Scientist: The target is a universal stress protein from Planctomycetota: MIKFKNILCPIDHSECSYLALKYAVSLALKDEAKLYIMHVIDTRAYDTEIYKFSPYNLDEATMSKIHADLLKSLPEGTTDLLEVETIVEKGIPFNEIVNKGEKLEMDIIVIGTHGRSGLAHVMMGSVAEKVVRKAPCPVLTVRIRPSANVV

The starting binder is a nanobody, numbered sequentially along its chain: EVQLLESGGGEVQPGGSLRLSCAASGFNIDLSNMSWYRQAPGKQREWVSTITFLDGTEYAESVKGRFTISRDNAKNTLYLQMSSLRAEDTAVYYCAKISLSRGSSLNSESSVQYWGQGTLVTVKP

Predicted complex (target, then binder):
């Protein structure tokens, strides 16, 4: 039986990435795995609606807040049951995700199929597609049902 | 269309309890970070409590131990259970949907994407 030791979950704060994190937490609890929650600040396609600061001039306080907000999403007491580490990188999202998957020897990457601007019914978002193609380990893709009545 | 509709406000004696509800539509509360804010007469609106999409909770120091934030995902409804109420808790209470961005805090008004209309809580002196 396959047992995961290290699980990586990239987050861009979309609903799809949050659903992916719910799956990653469940898998980590089940296998007693270490969970890595990762955010990549995209240096090529800086979105001013999402980032208040230039990705090239992030100070330590801003980086600490980004890490803290990733960790604060977890229920109190989660770290009594689950080892969690937060990762914040600057760069090209798929590249940083794949590189981190290799460097930290991840057993699985759990990723949402669409990000903050994805079209729910058209196709898999470009970040998820490239991670699936290039990842050094299995990738579990998570999607919100395309026919959901959320309008 | 996103809507947040608060209810459950009213008058209460000191030491009493109330439960506020916020019915959400147009989005999945289960996949959202949600907060309560309040505004006392003549004061700035202040953060009260947040529940994350993973049920992490945080409270303002002034309400910690007395207020409990929760949600019912099947009803798409956010709650605030208030107990041991004091005169300084008198305010209009607002439900809020949070949208995080880089540099934003879960507890900052700048992170609020949608506001409810508010429900008045009055604690008699």
């Amino acid at each position: 039986m396959i047992k995961f030791k290290n699980i990586l979950c990239p987050i861009d704060h979309s609903e799809c990435s949050y659903l992916a994190l719910k799956y990653a937490v469940s898998l980590a609890l089940k296998d007693e795995a270490k969970l890595y929650i990762m955010h990549v600040i995209d240096t090529r396609a800086y979105d001013t609606e999402i980032y208040k600061f230039s990705p090239y001039n992030l100070d330590e306080a801003t980086m600490s807040k980004i890490h803290a907000d990733l960790l604060k999403s977890l229920p109190e007491g989660t770290t009594d049951l689950l080892e969690v580490e937060t990762i914040v990188e600057k760069g090209i999202p798929f590249n940083e995700i794949v590189n981190k998957g290799e460097k930290l020897e991840m057993d699985i990457i759990v990723i949402g199929t669409h990000g903050r601007s994805g079209l729910a019914h058209v196709m898999m978002g470009s970040v998820a597609e490239k991670v699936v193609r290039k990842a050094p380990c299995p990738v579990l893709t998570v999607r919100i049902r395309p026919s959901a009545n959320v309008v | 269309e996103v809507q947040l509709l608060e209810s459950g406000g009213g008058e209460v004696q000191p030491g009493g309890s109330l439960r506020l509800s916020c019915a959400a539509s147009g989005f999945n509360i289960d996949l959202s970070n949600m907060s309560w804010y309040r505004q006392a007469p003549g004061k700035q609106r202040e953060w009260v409590s947040t529940i994350t999409f993973l049920d992490g909770t945080e409270y303002a120091e002034s309400v910690k131990g007395r207020f409990t934030i929760s949600r019912d995902n099947a009803k798409n409804t956010l709650y605030l259970q208030m107990s041991s109420l004091r005169a300084e808790d008198t305010a209009v209470y607002y439900c809020a949907k949070i949208s995080l961005s880089r540099g934003s805090s879960l507890n900052s008004e700048s992170s609020v994407q949608y506001w409810g209309q508010g429900t008045l809580v009055t604690v008699k002196p």

All structures and binding effects here are computed predictions, not measurements.

Is changing the binder's glycine 56 to alanine expected to increase affinity?

Colleague: Yes, an increase is expected. In CDR2, Gly56 only grazes the target's stretch from Lys72 to Pro75, whereas alanine rests against Leu74 and Pro75. Its methyl group probably fills a small nonpolar gap. This candidate becomes the reference, the design that further substitutions build on.

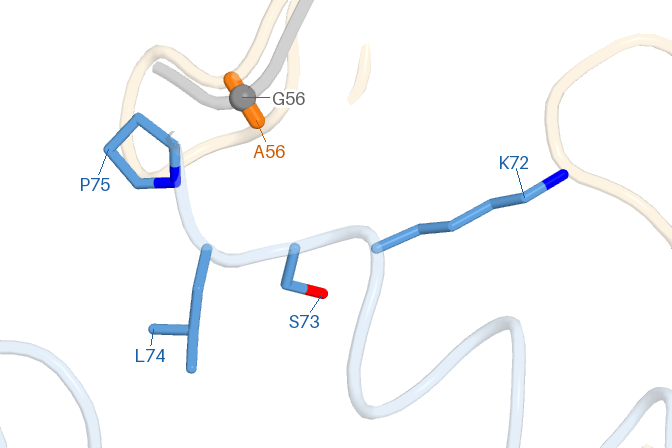
Glycine 56 to alanine, with the old residue gray, the new one orange, and target Lys72, Ser73, Leu74 and Pro75 blue. Dashes in these pictures mark polar contacts in a single prediction; some don't hold up in repeat predictions, and the text doesn't count them.

Scientist: Rate aspartate 55 to leucine, alanine 56 to serine and leucine 100 to asparagine: helps, hurts, or neutral?

Colleague: Hurts badly, by prediction, so the reference stays. Before, Asp55 skims target Pro75, Ala56 meets Leu74 and Pro75, and Leu100 in CDR3 lies against target His13. Making the latter two binder positions polar may weaken their packing, but the candidate has no reliable pose to show it.

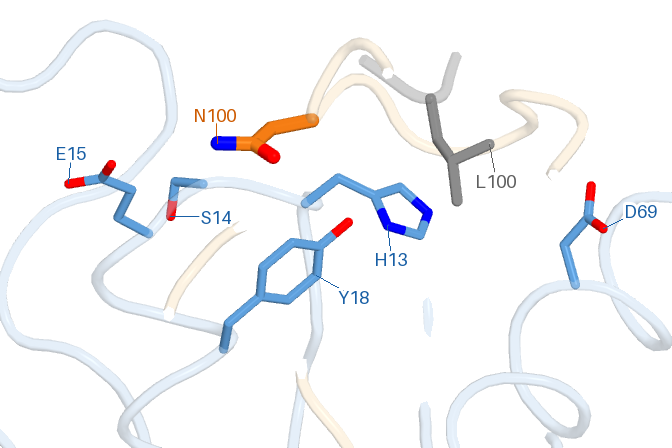
Leucine 100 to asparagine, overlaid on the reference pose, with target His13, Tyr18 and Asp69.

Scientist: Classify asparagine 33 to serine, leucine 100 to isoleucine and serine 104 to aspartate, taken together.

Colleague: Strongly affinity-reducing in the model, so we keep the reference. There, Asn33 in CDR1 hydrogen-bonds to target Tyr18, Leu100 contacts target His13, and Ser104 in CDR3 brushes target Lys52 and Asp69. Serine might fall short of Tyr18, or aspartate repel Asp69, but this candidate cannot be placed with confidence.

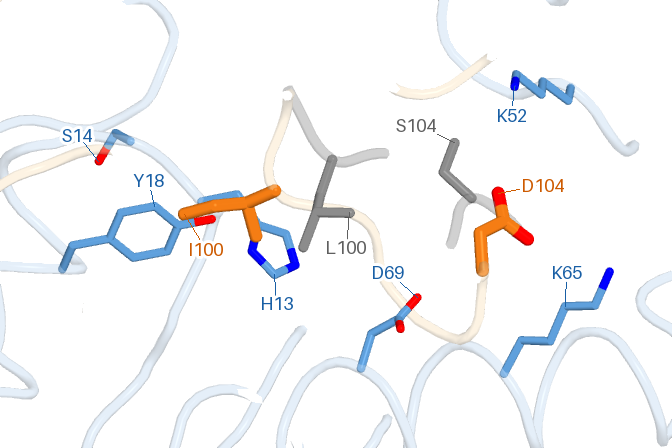
Leucine 100 to isoleucine and serine 104 to aspartate, overlaid on the reference pose, with target His13, Lys52 and Asp69.

Scientist: Is the threonine 52 to serine candidate predicted to be the better binder?

Colleague: No, predicted far worse, and it is dropped. Both side chains at this CDR2 position touch target Ser73 and hydrogen-bond to its backbone, but the binder's Leu54 loses contact with target Leu74. Threonine's methyl may steady the loop, though the contacts hardly explain so large a loss.

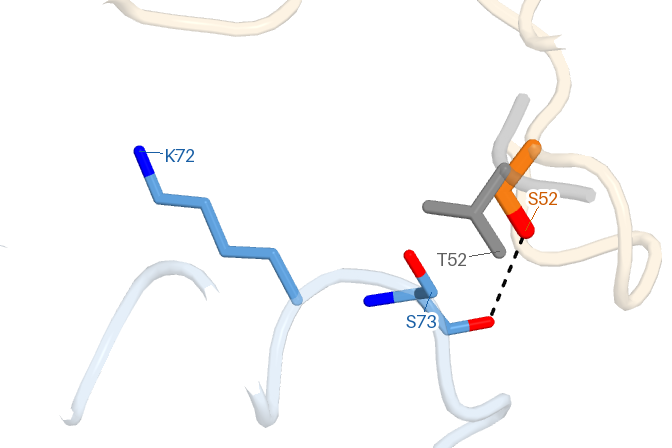
Threonine 52 to serine, with target Lys72 and Ser73.

Scientist: Would threonine 52 to histidine, serine 104 to tyrosine and leucine 106 to lysine outcompete the reference?

Colleague: No, that candidate is expected to lose heavily, so the reference stands. It replaces the threonine bonded to target Ser73 and the CDR3 leucine resting on target Lys72. Histidine could crowd the first site and lysine bring repulsion to the second, but without a dependable pose these are guesses.

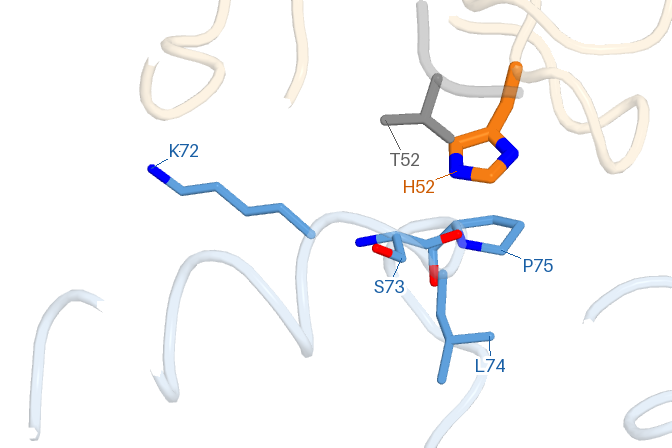
Threonine 52 to histidine, with target Lys72, Ser73, Leu74 and Pro75.

Scientist: Is binding preserved, improved, or reduced following serine 101 to isoleucine?

Colleague: Improved, as modelled. Serine in this CDR3 position scarcely reaches target Ile50, while isoleucine leans on target Arg116. Arginine has a hydrocarbon stem beneath its charged tip, which may suit a nonpolar neighbor. Ile101 joins the reference.

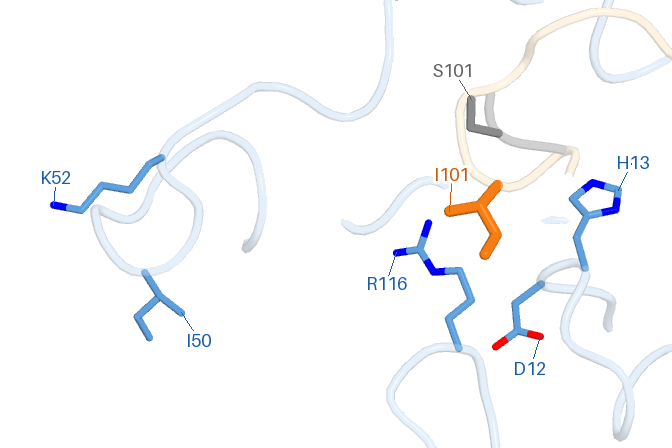
Serine 101 to isoleucine, with target His13, Ile50 and Arg116.

Scientist: Is leucine 100 to glycine expected to increase affinity?

Colleague: No; a large decrease is expected, and the reference is unchanged. Leu100 sits against target His13 and Asp69, which glycine only skims. The binder's Asn28 gains contact with target Glu15, but Asn33 loses its bond to target Tyr18 and Ile101 leaves target Arg116. In this setting, removing leucine seems to unsettle its neighbors.

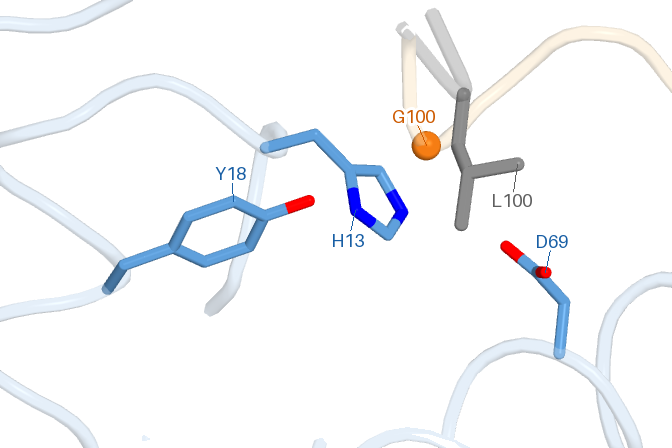
Leucine 100 to glycine, with target His13, Tyr18 and Asp69.

Scientist: How would you rate phenylalanine 27 to lysine, leucine 100 to phenylalanine and leucine 106 to tyrosine?

Colleague: Predicted to hurt greatly, so none is kept. Phe27 in CDR1 has only glancing contact with target Glu15 and Val150, while the leucines cover target His13, Asp69 and Lys72. The rings may fit poorly, or lysine may disturb CDR1; no trustworthy pose emerges to settle it.

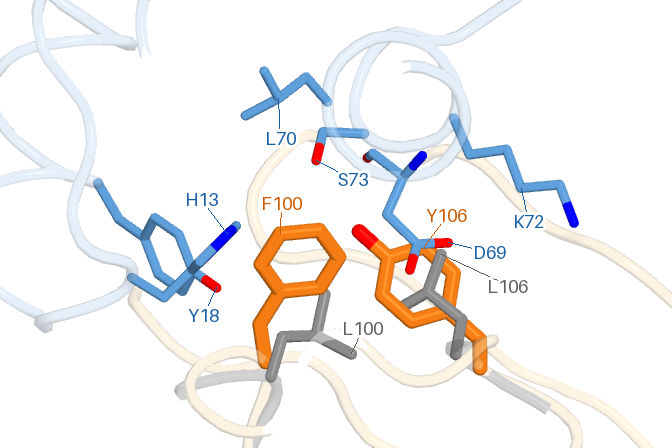
Leucine 100 to phenylalanine and leucine 106 to tyrosine, overlaid on the reference pose, with target His13, Asp69 and Lys72.

Scientist: Classify asparagine 33 to tyrosine as affinity-enhancing, affinity-reducing, or neutral.

Colleague: Sharply affinity-reducing, by prediction, so the reference holds. The hydrogen bond to target Tyr18 disappears, the binder's Tyr33 finds no consistent partner, and the nanobody sits differently. Tyrosine apparently does not fit the original arrangement with these neighbors.

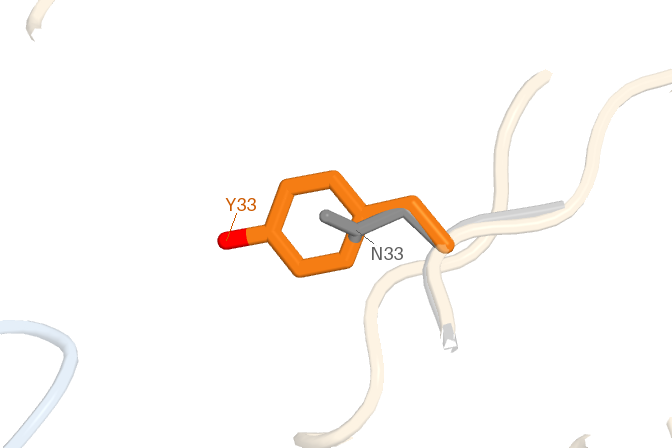
Asparagine 33 to tyrosine, with the old binder overlaid on the new pose and no target residue close enough to draw.

Scientist: Do aspartate 55 to glycine, arginine 102 to glycine and serine 104 to leucine make a better binder?

Colleague: Yes, predicted better, and all three enter the reference. The contacts do not explain why. Position 55 still grazes target Pro75, position 104 still grazes target Asp69, and position 102 in CDR3 has no stable partner before or after.

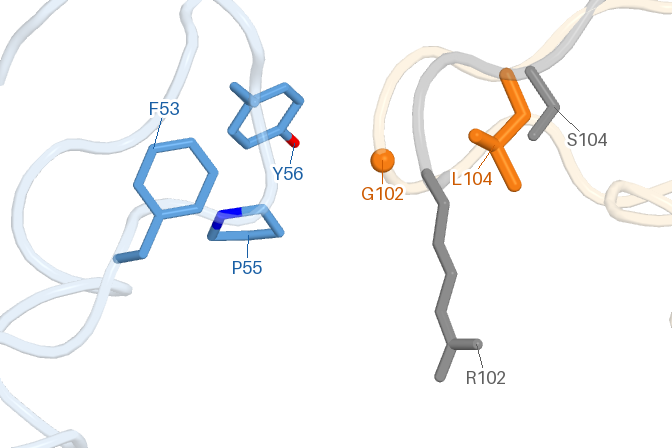
Arginine 102 to glycine and serine 104 to leucine, with target Phe53, Pro55 and Tyr56.

Scientist: Would aspartate 30 to glutamate, isoleucine 101 to valine and glycine 103 to tyrosine outcompete the reference?

Colleague: No, the candidate is expected to lose and is set aside. Unlike glycine, Tyr103 hydrogen-bonds to target His39 and nestles among target Ile41, Tyr51, Phe53 and Ile66. Val101 keeps target Arg116 and trades His13 for Ile50. In CDR1, however, Glu30 loses Asp30's salt bridge and backbone hydrogen bond to target Lys22. That loss may outweigh the new packing, which would mean length matters here as well as charge.

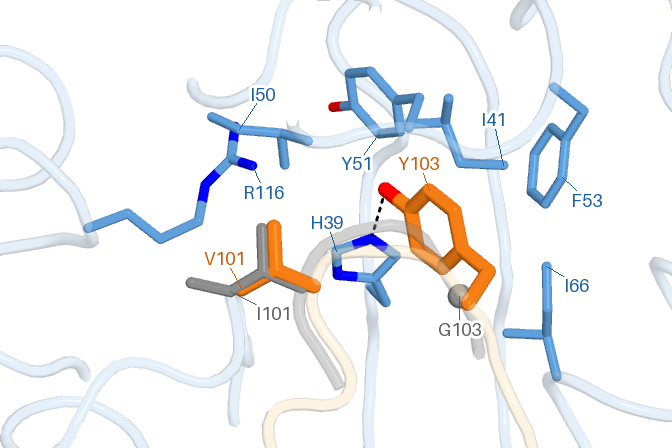
Glycine 103 to tyrosine and isoleucine 101 to valine, with target His39, Ile41, Ile50, Tyr51 and Arg116.

Scientist: Is binding preserved, improved, or reduced following alanine 56 to glycine, isoleucine 101 to serine and asparagine 107 to arginine?

Colleague: Greatly reduced in the model, so the reference stays. Gly56 gives up close packing with target Leu74 and Pro75, and Ser101 keeps target Arg116 but loses His13. Arg107 in CDR3 puts positive charge near target Lys72. The binder's Glu58 gains packing on that lysine, while its Phe53 loses packing on target Lys22. Undoing two earlier gains probably contributes.

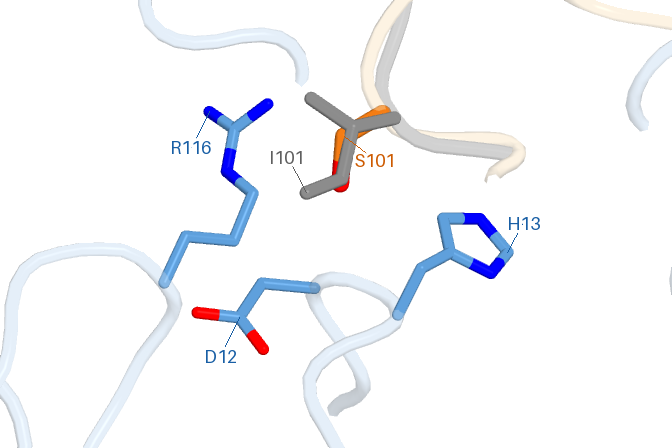
Isoleucine 101 to serine, with target Asp12, His13 and Arg116.

Scientist: Are alanine 56 to serine, isoleucine 101 to leucine and glycine 102 to serine expected to increase affinity?

Colleague: No; a decrease is expected, and none is kept. Ser56 trades target Leu74 and Pro75 for Ser73 and a bond to Lys72's backbone. Leu101 adds target Ile50, Met63 and Ser54, and Ser102 brushes target Pro55 and Tyr56. Bonds also form to target Glu15 and Asp69. But Asn33 loses its bond to target Tyr18, and target Lys72 loses both the binder's Glu58 salt bridge and its Leu106 packing. The additions apparently fail to compensate.

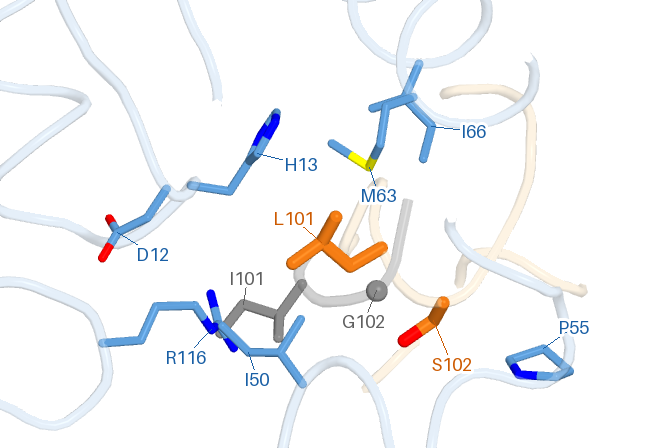
Isoleucine 101 to leucine and glycine 102 to serine, with target His13, Ile50, Pro55, Met63 and Arg116.

Scientist: Rate asparagine 28 to lysine, isoleucine 29 to phenylalanine and glycine 102 to serine.

Colleague: Hurts severely, by prediction, leaving the reference in place. There, Asn28 in CDR1 bonds through its backbone to target Glu15, while Ile29 and Gly102 lack steady target partners. Larger side chains might reshape the loops, but the candidate's placement is too uncertain to tell.

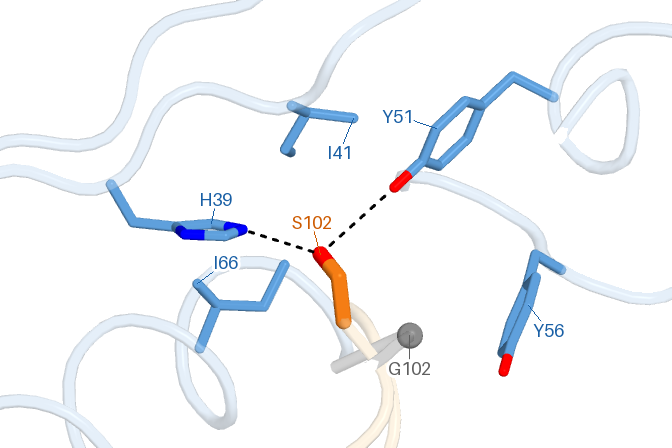
Glycine 102 to serine, with target His39, Ile41, Tyr51, Tyr56 and Ile66.

Scientist: Classify the combination of asparagine 33 to phenylalanine, leucine 100 to glycine and asparagine 107 to arginine.

Colleague: Affinity-enhancing, as computed, and it becomes the reference. Phe33 replaces the hydrogen bond with packing against target Tyr18, Lys72 and Ser73. Gly100 now only skims target His13, and position 107 still has no steady partner. Asn28 gains a bond to target Glu15 and Gly102 one to target Asp69, although the Glu58 salt bridge and Ile101's contact with target Arg116 go.

Gly100 alone and Tyr33 alone both fare badly. Perhaps removing leucine makes room for a ring, which in turn fills the vacancy. That is an inference, since phenylalanine also lacks tyrosine's hydroxyl and other positions differ.

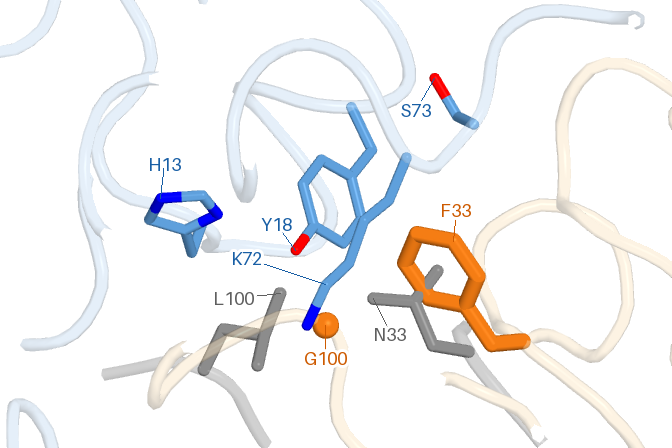
Asparagine 33 to phenylalanine and leucine 100 to glycine, with target His13, Tyr18, Lys72 and Ser73.

Scientist: Which design is best overall?

Colleague: This last one, predicted to bind far better than the start, with a confidently modelled interface. It carries Phe33, Gly55, Ala56, Gly100, Ile101, Gly102, Leu104 and Arg107: EVQLLESGGGEVQPGGSLRLSCAASGFNIDLSFMSWYRQAPGKQREWVSTITFLGATEYAESVKGRFTISRDNAKNTLYLQMSSLRAEDTAVYYCAKISGIGGLSLRSESSVQYWGQGTLVTVKP

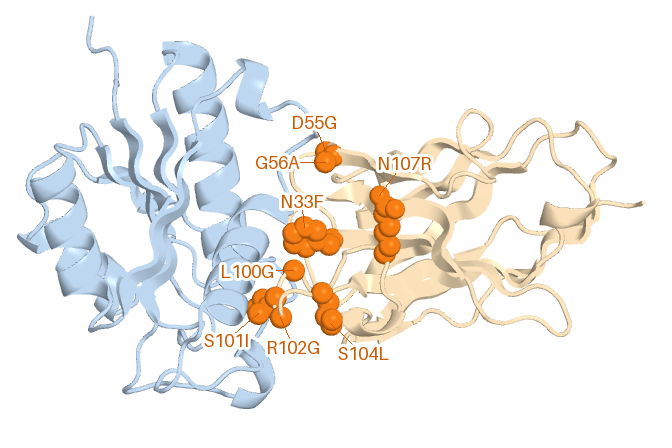
The final complex, with the target pale blue, the binder pale orange and side chains that differ from the start as orange spheres.

Scientist: What does this target want from a binder?

Colleague: The predictions favor nonpolar packing around a few precise polar contacts. The binder's Asp30 pairs with target Lys22, while its hydrophobic Leu31, Phe53 and Leu54 cover the target helix around that lysine. Thr52 bonds to the backbone of target Ser73, and small, nonpolar Ala56 meets target Pro75. Phe33 is favored against target Tyr18 in the company of Gly100.

In CDR3, they favor aliphatic Ile101 against target His13 and Ile50, and Leu106 against target Lys72, with the backbone of positions 102 to 104 bonding to target Asp69 and Lys72.

They disfavor serine at 52, and tyrosine at 33 or glycine at 100 as lone substitutions. Combinations that lengthen Asp30 or replace Ala56 or Leu106 also fare worse, even when they add contacts elsewhere.